# Substitutions in a minibinder against a Streptomyces MmpS family protein

The surface covered by the binder was a stretch of β-strands, with an adjoining loop region, on an MmpS family transport accessory protein from Streptomyces. It consisted largely of small residues (serine, threonine, alanine and glycine), with a phenylalanine toward one side. The binder was a helical miniprotein of 66 residues that met this surface with its first two helices.

Target sequence, which may be one domain of the protein: MRYEVTGTAESVSIAYSTWQDGDQSTSQVTARSLPWTKEVTAKGFMKGATLGVTLGESGGEVACSVIVDDQPPRRATASGAFATATCSGS

Starting binder sequence: SPAMRRNARRVLRQLDEHPDEAVIGAFLFARVAARALGMPPPSLHHPKRSDAEVLKEYIEEIIRNA

The two are predicted to dock like this:
């Protein structure tokens, strides 16, 4: 599966679901360039795949996407300072 | 900041309507907003309260300081 964050922003804060040894956890990163992509291997559980993006004080425009193989992408958008978009894989 | 207050209220609504789905985005928003306001980062370690409840209270404080 793949997470994508696209758009225009000086920086964005990103949180996304990962799986280690069957356990689900959340990773966080600050991206200073877009697009940002991350491929993640989900072991046994595709439910609860979540991608969150928050714009900082400088604002901008972003879209998040959660792409699970052959399924249509799950997308959401946010614009303006401190705006948040959340995408779920199911 | 009017933008921060507006978005904080939107996040509070999401926490009320869809708490399980909204926690990750709410925590992320709270971290970003707290840093901009000079507040301590949010902590989810509370023995008697859910993550959604702790975040809601934290975000209400963000509104008061925004």
């Amino acid at each position: 599966m793949r997470y994508e964050v696209t758009g225009t922003a000086e920086s964005v804060s990103i949180a996304y679901s990962t799986w280690q040894d069957g356990d689900q956890s959340t990773s966080q990163v600050t991206a200073r360039s877009l697009p940002w992509t991350k491929e993640v291997t989900a072991k046994g559980f595709m439910k609860g795949a979540t991608l969150g993006v928050t714009l900082g004080e400088s604002g901008g425009e972003v879209a998040c996407s959660v792409i699970v193989d052959d399924q249509p992408p799950r997308r959401a958008t946010a614009s303006g300072a401190f705006a948040t978009a959340t995408c779920s894989g199911s | 900041s009017p933008a921060m207050r507006r978005n904080a209220r939107r996040v509070l609504r999401q926490l009320d309507e869809h708490p399980d789905e909204a926690v990750i985005g709410a925590f992320l928003f709270a971290r970003v907003a707290a840093r901009a306001l000079g507040m301590p980062p949010p902590s989810l370690h509370h023995p008697k309260r859910s993550d959604a409840e702790v975040l809601k209270e934290y975000i209400e404080e963000i509104i008061r300081n925004a």

All structures and effects on binding described here were computed, not measured. In each round, a script made one or more substitutions in the parent sequence, meaning the best design up to that point.

## The middle of helix 2 and its surroundings

Round 1 made the substitution F29->V in helix 2, where the binder's phenylalanine rested against target F82. The variant was predicted to bind far worse, and it could not be placed on the target with confidence. Valine is smaller and less suited to a helix, so it may have both removed an aromatic contact and unsettled the fold.

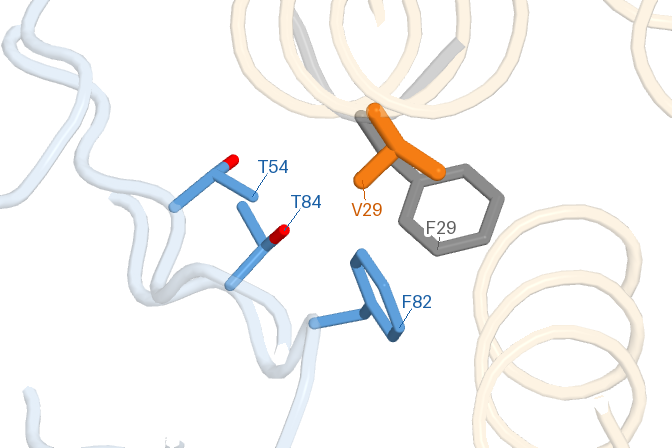
F29->V with target T54, F82 and T84, showing the old side chain in gray, the new one in orange and the target's residues in blue. Here and below, any dashes link polar atoms that lie close in one sampled model; some don't hold up in repeat predictions, and the text doesn't count them.

In round 2, L28->F replaced a helix 2 leucine that lay across two target strands, touching S13 to A15 on one and G52 to T54 on the other. This design came out far behind in the prediction. No reliable bound arrangement emerged, perhaps because the ring was too bulky to fit between helix and sheet.

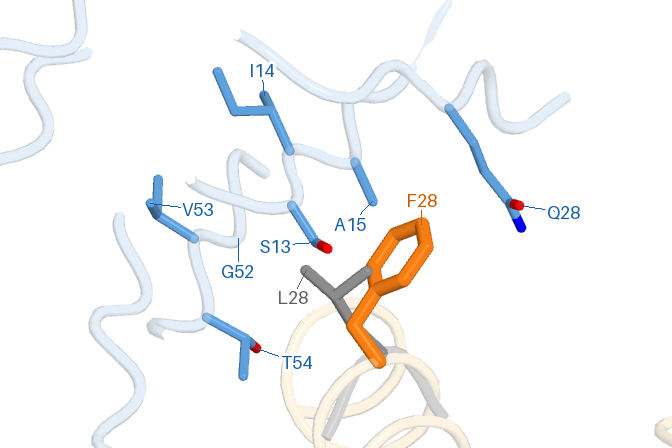
L28->F with target S13 to A15 and G52 to T54.

Round 3 tested N7->A in helix 1. The asparagine formed a hydrogen bond to the backbone of target A81 and touched target F82 and A83. Predicted binding was essentially unchanged, and the parent sequence was kept. Alanine retained only the F82 contact, suggesting that the hydrogen bond added little net benefit.

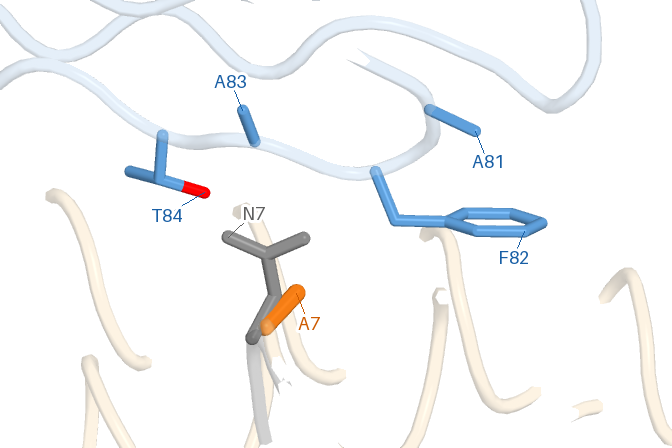
N7->A with target A81, F82, A83 and T84.

The substitution in round 4, E21->D, shortened a helix 2 side chain that only grazed target T86. It was expected to leave affinity about the same and was not adopted. Aspartate lightly brushed target T50 and T86, so one marginal acidic group had apparently just replaced another.

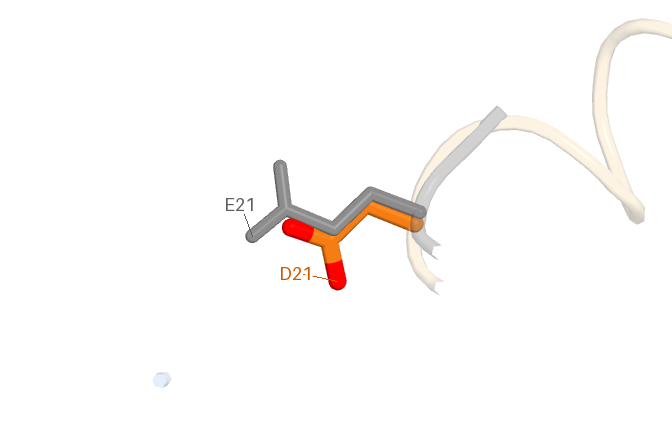
E21->D, with no target residue near enough to be drawn.

Round 5 introduced L28->N, putting a polar group of similar size where leucine spanned the target strands bearing S13 and T54. The variant was predicted to bind better and became the parent sequence. Asparagine formed hydrogen bonds to the backbone and side chain of target S13 and to target T54, while still lying against S13 to A15. Packing against target G52 to T54 was lost, as was that of binder F27 against target Q28. The amide probably suited this hydroxyl-bearing patch because it offered hydrogen-bonding partners that leucine could not.

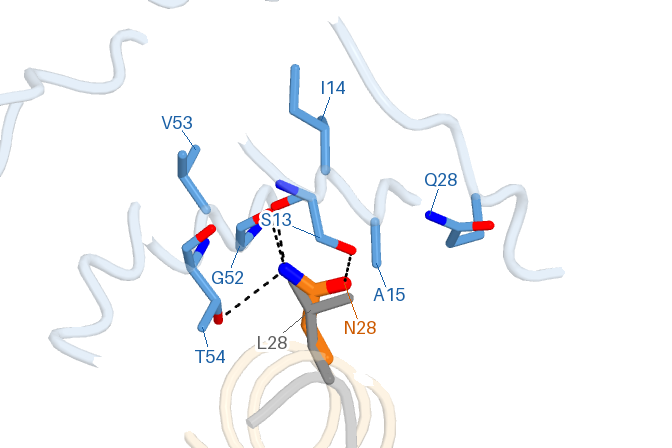
L28->N with target S13, I14, A15 and T54.

In round 6, N28->Q lengthened by one methylene the side chain that bridged target S13 and T54. The change was expected to reduce affinity, so asparagine stayed. Glutamine kept the packing and the bond to the S13 backbone but no longer bonded to either hydroxyl. The extra length likely carried its amide out of register.

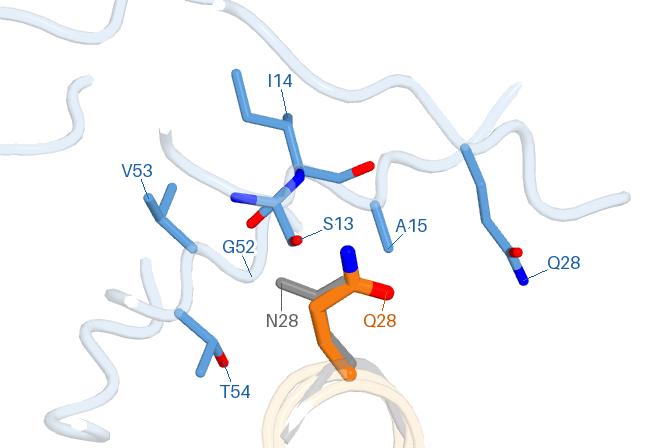
Binder N28->Q with target S13, A15 and T54.

## The amino terminus beside target F82

Round 7 made M4->L in helix 1, where methionine leaned on target F82. The leucine variant came out ahead in the prediction and was carried forward. It touched the same residue, so the contacts alone did not explain the gain. A less flexible hydrophobic side chain may have settled against the ring at lower cost, or steadied the helix.

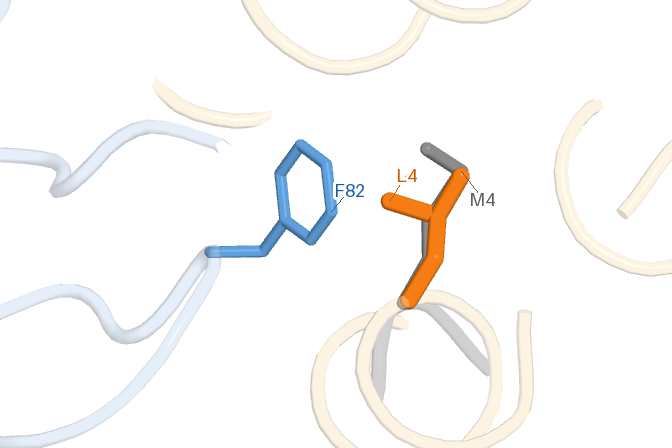
M4->L with target F82.

With S1->N, round 8 altered the binder's first residue, which preceded helix 1 and made only glancing contact with target F82. The design was predicted to bind worse and was set aside. Asparagine met F82 just as lightly, leaving no clear explanation at the interface, though serine may have capped the helix more effectively.

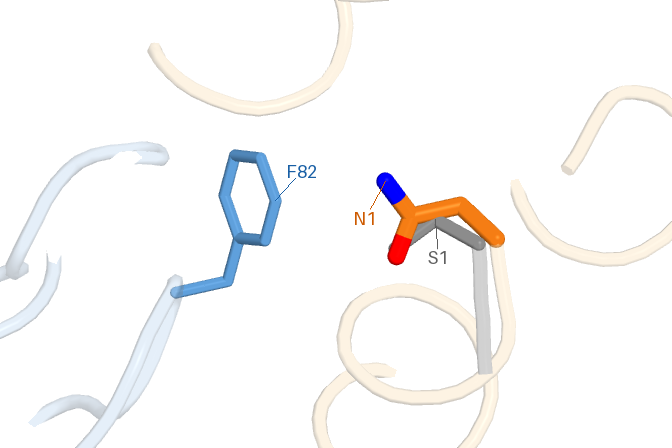
S1->N with target F82.

## The helices along the target's sheet

Round 9 tested G25->S at a helix 2 position in faint contact with target G52, T54, T84 and T86. The substitution was expected to enhance affinity, and it entered the parent sequence. Serine sat against target T86 and formed a hydrogen bond with it, although binder I24 lost contact with target Y16 and the backbone of binder F29 lost a hydrogen bond to target T54. The small hydroxyl group seems to have filled a gap beside a polar partner, and removing glycine may also have stiffened the helix.

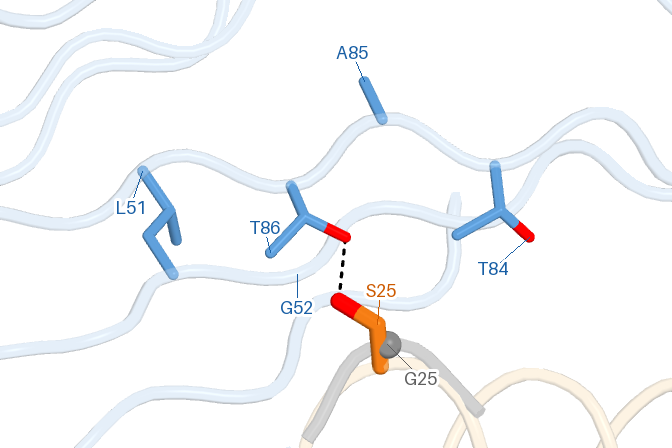
G25->S with target G52, T84, A85 and T86.

Round 10 combined A3->I, I24->L and F27->D. In the parent sequence, A3 skimmed target A81 and F82, I24 rested on target A15, S17, T26 and T50, and F27 had no lasting target contact. Together the substitutions came out ahead in the prediction, and all were retained. I3 now lay against target A81, L24 exchanged target S17 for Y16, and D27 remained unengaged. Binder N7 lost contact with target A83, and binder R31 gave up its hydrogen bond and packing with target Q28. Better hydrophobic fit at position 3 or 24 was plausible, but no single substitution could be credited.

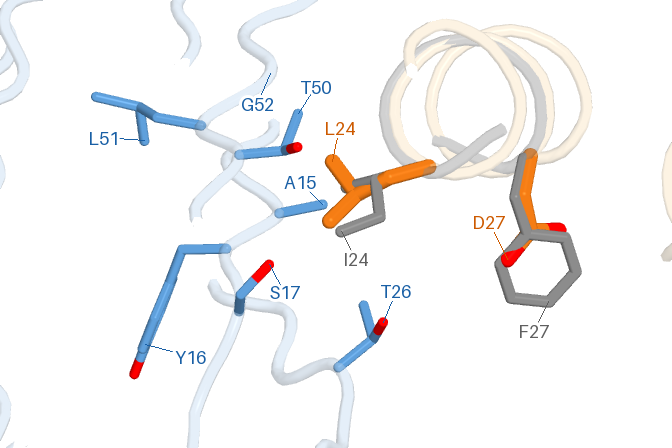
I24->L and F27->D with target A15, Y16, S17, T26 and T50.

In round 11, L24->P replaced the leucine covering target A15, Y16, T26 and T50. Predicted binding was far worse. Proline reached only T50 and, lacking a backbone amide hydrogen, probably distorted helix 2 as well.

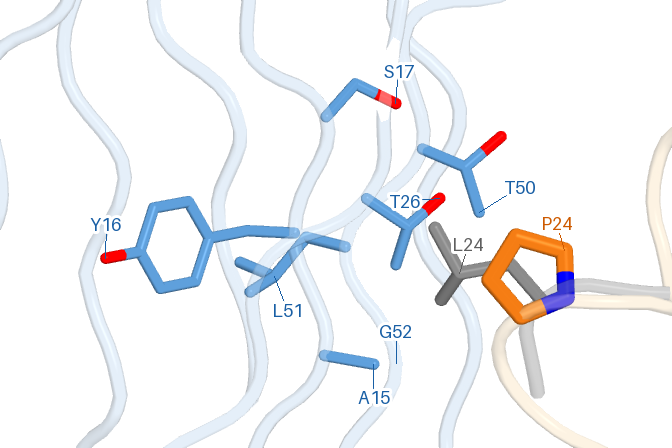
L24->P with target A15, Y16, T26 and T50.

Round 12 brought together V11->H, N28->L and V32->Y. Binder V11, in helix 1, scarcely reached target T84, while N28 bonded to target S13 and T54, and V32, in helix 2, sat against target T54 and F82. The combination was expected to reduce affinity greatly and gave no dependable model of the complex. Restoring leucine undid the favorable change of round 5, and tyrosine may have crowded the interface, but the individual effects could not be separated.

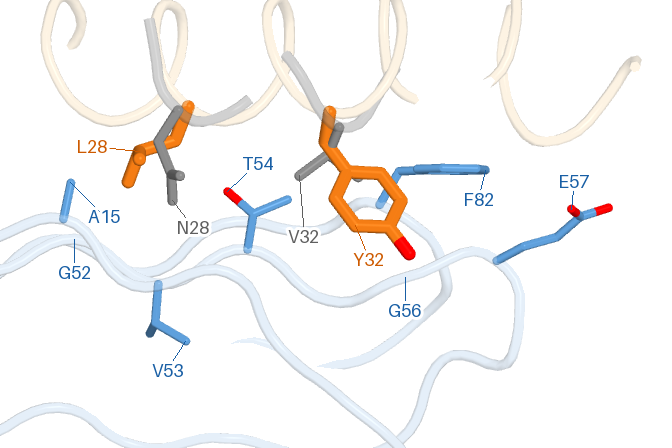
N28->L and V32->Y with target A15, T54, G56 and F82.

The substitution R10->D in round 13 reversed the charge of a helix 1 residue with no persistent target contact. It came out about level in the prediction and was not kept. Aspartate likewise stayed clear of the target. The hydrogen bond from binder N28 to target T54 disappeared in this model, which suggested that this bond alone was not decisive.

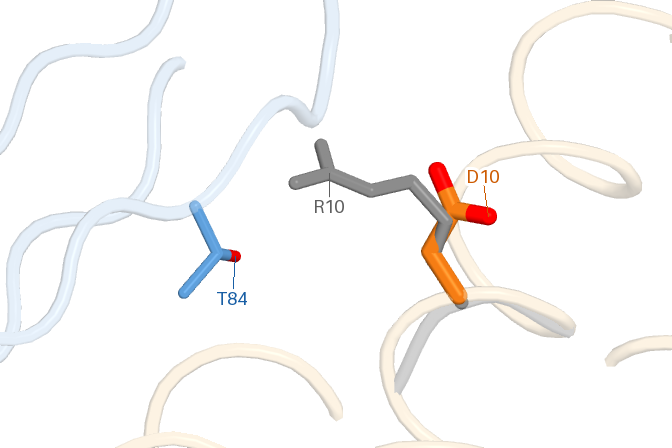
R10->D with target T84.

Round 14 tried N28->S, shortening the residue that bonded to target S13 and T54 and lay against S13 and A15. The variant was predicted to bind worse. Serine still bonded to T54 and touched target S13 and V53, but its hydrogen bond to S13 came from its own backbone. Elsewhere, binder L24 gained contact with target S17, binder D27 reached target A15 and bonded to target Q28, and binder S25 lost its packing against target T86. Like glutamine, serine lacked a side-chain bond to the S13 hydroxyl, which may have been asparagine's particular advantage.

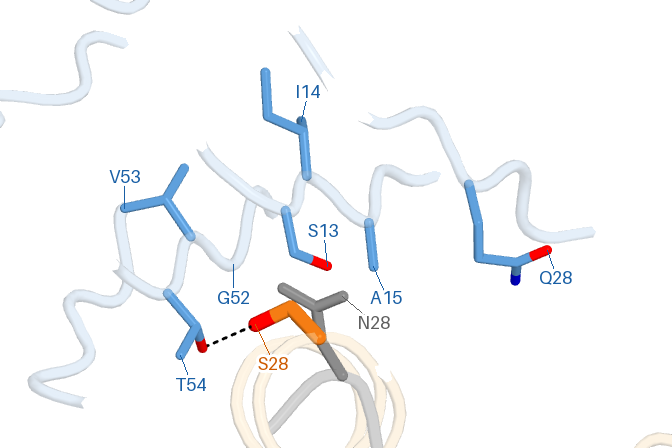
N28->S with target S13, A15, V53 and T54.

In round 15, E21->Y placed an aromatic ring where glutamate had only brushed target T50, T86 and S88. No appreciable change in affinity was expected, and the parent sequence stood. Tyrosine lay against T86 and S88 and bonded to the T86 backbone. These added contacts at the rim may merely have offset the cost of displacing water and immobilizing a large side chain.

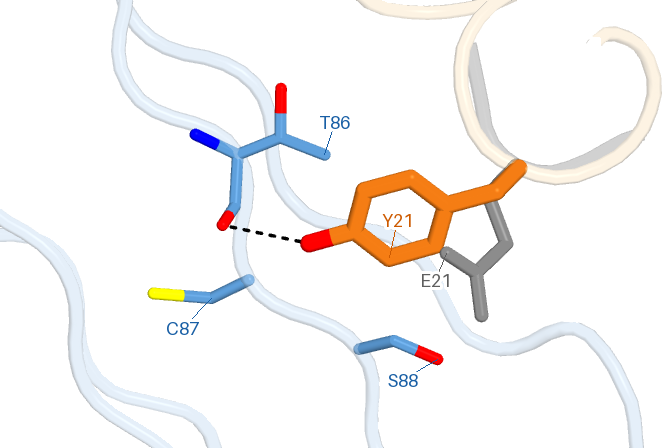
E21->Y with target T86, C87 and S88.

## Helix 2 against target T54 and F82

Round 16 combined R10->L, F29->M and A36->L. Binder R10 had no stable target partner, F29 by now rested on target T54, and A36, further along helix 2, touched target F82. The design fell far behind in the prediction, with its position on the target left uncertain. Leucine might have been too large at position 36, or the ring at position 29 might have been missed, but neither substitution was tested alone.

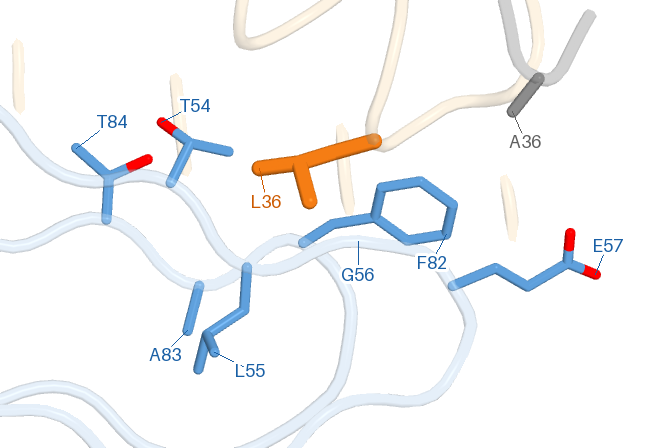
A36->L, laid onto the pose of the parent sequence, with target T54, G56 and F82.

Round 17 made V32->K at the valine lodged against target T54 and F82. A large reduction in affinity was expected. Lysine touched the same residues, so the loss was not apparent from its contacts. A likely cause was the cost of confining a long, charged side chain in a site that suited a compact nonpolar one.

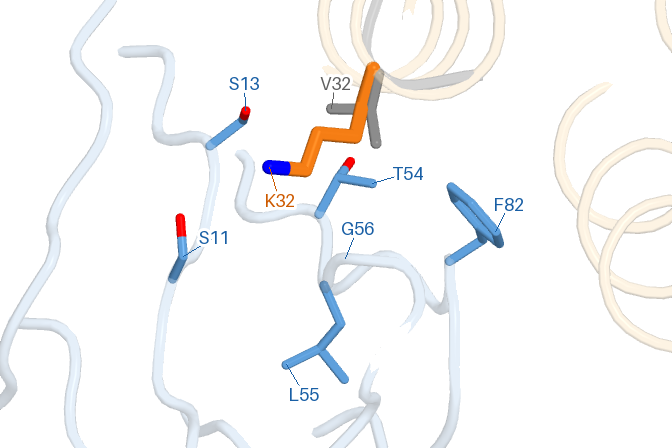
V32->K with target S13, T54, G56 and F82.

Round 18 joined E21->D, L24->M and F29->W. Binder E21 lay at the fringe near target T50, T86 and S88, L24 covered target A15, Y16, T26 and T50, and F29 met target T54. The variant was predicted to bind worse and was not adopted. D21 made no consistent contact, M24 added target L51, and W29 added target T84 and a hydrogen bond to the backbone of target F82, while binder S25 lost its packing against target T86. Since E21->D had been neutral in an earlier parent sequence, the other substitutions were the likelier causes, perhaps by shifting the helix on the sheet.

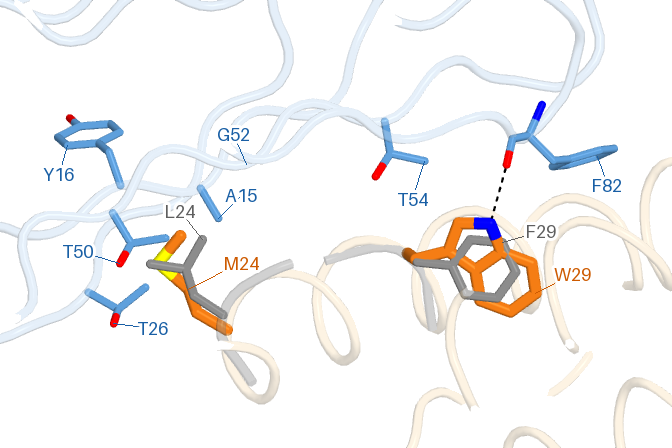
L24->M and F29->W with target A15, Y16, T26, T50, T54 and F82.

## The interface as a whole

The best design overall was that of round 10, which carried A3->I, M4->L, I24->L, G25->S, F27->D and L28->N. It was predicted to bind far better than the starting design, and its interface was modelled with confidence.

Final binder sequence: SPILRRNARRVLRQLDEHPDEAVLSADNFARVAARALGMPPPSLHHPKRSDAEVLKEYIEEIIRNA

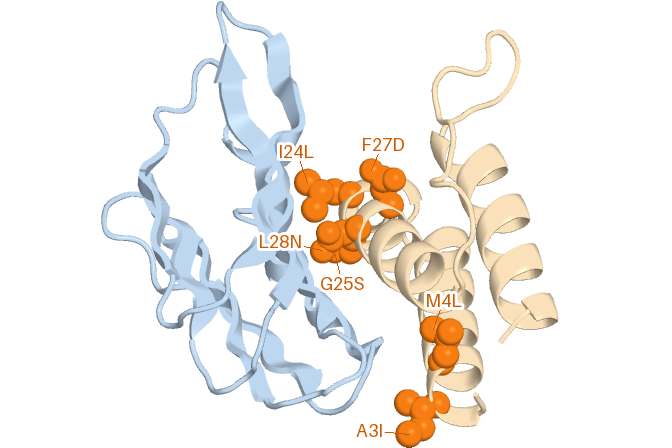
The final complex, with the target in pale blue, the binder in pale orange and the side chains that differ from the start as orange spheres.

The predictions favored a binder that met the target's hydroxyl groups with short polar side chains and flanked them with hydrophobic packing. On the sheet, this meant asparagine at binder position 28 for target S13 and T54, serine at 25 for target T86, and an aliphatic residue such as leucine at 24 over target A15, Y16, T26 and T50. Around target F82, the favored design placed leucine at binder position 4, valine at 32 and alanine at 36, with phenylalanine at 29 on target T54 and isoleucine at 3 on target A81.

Binder positions 7, 10 and 21 tolerated the single substitutions tried, and added contacts did not by themselves improve predicted binding. The predictions argued against an aromatic ring, a longer amide or a shorter polar residue at binder position 28, and against proline at 24, valine at 29, lysine at 32 and asparagine at 1.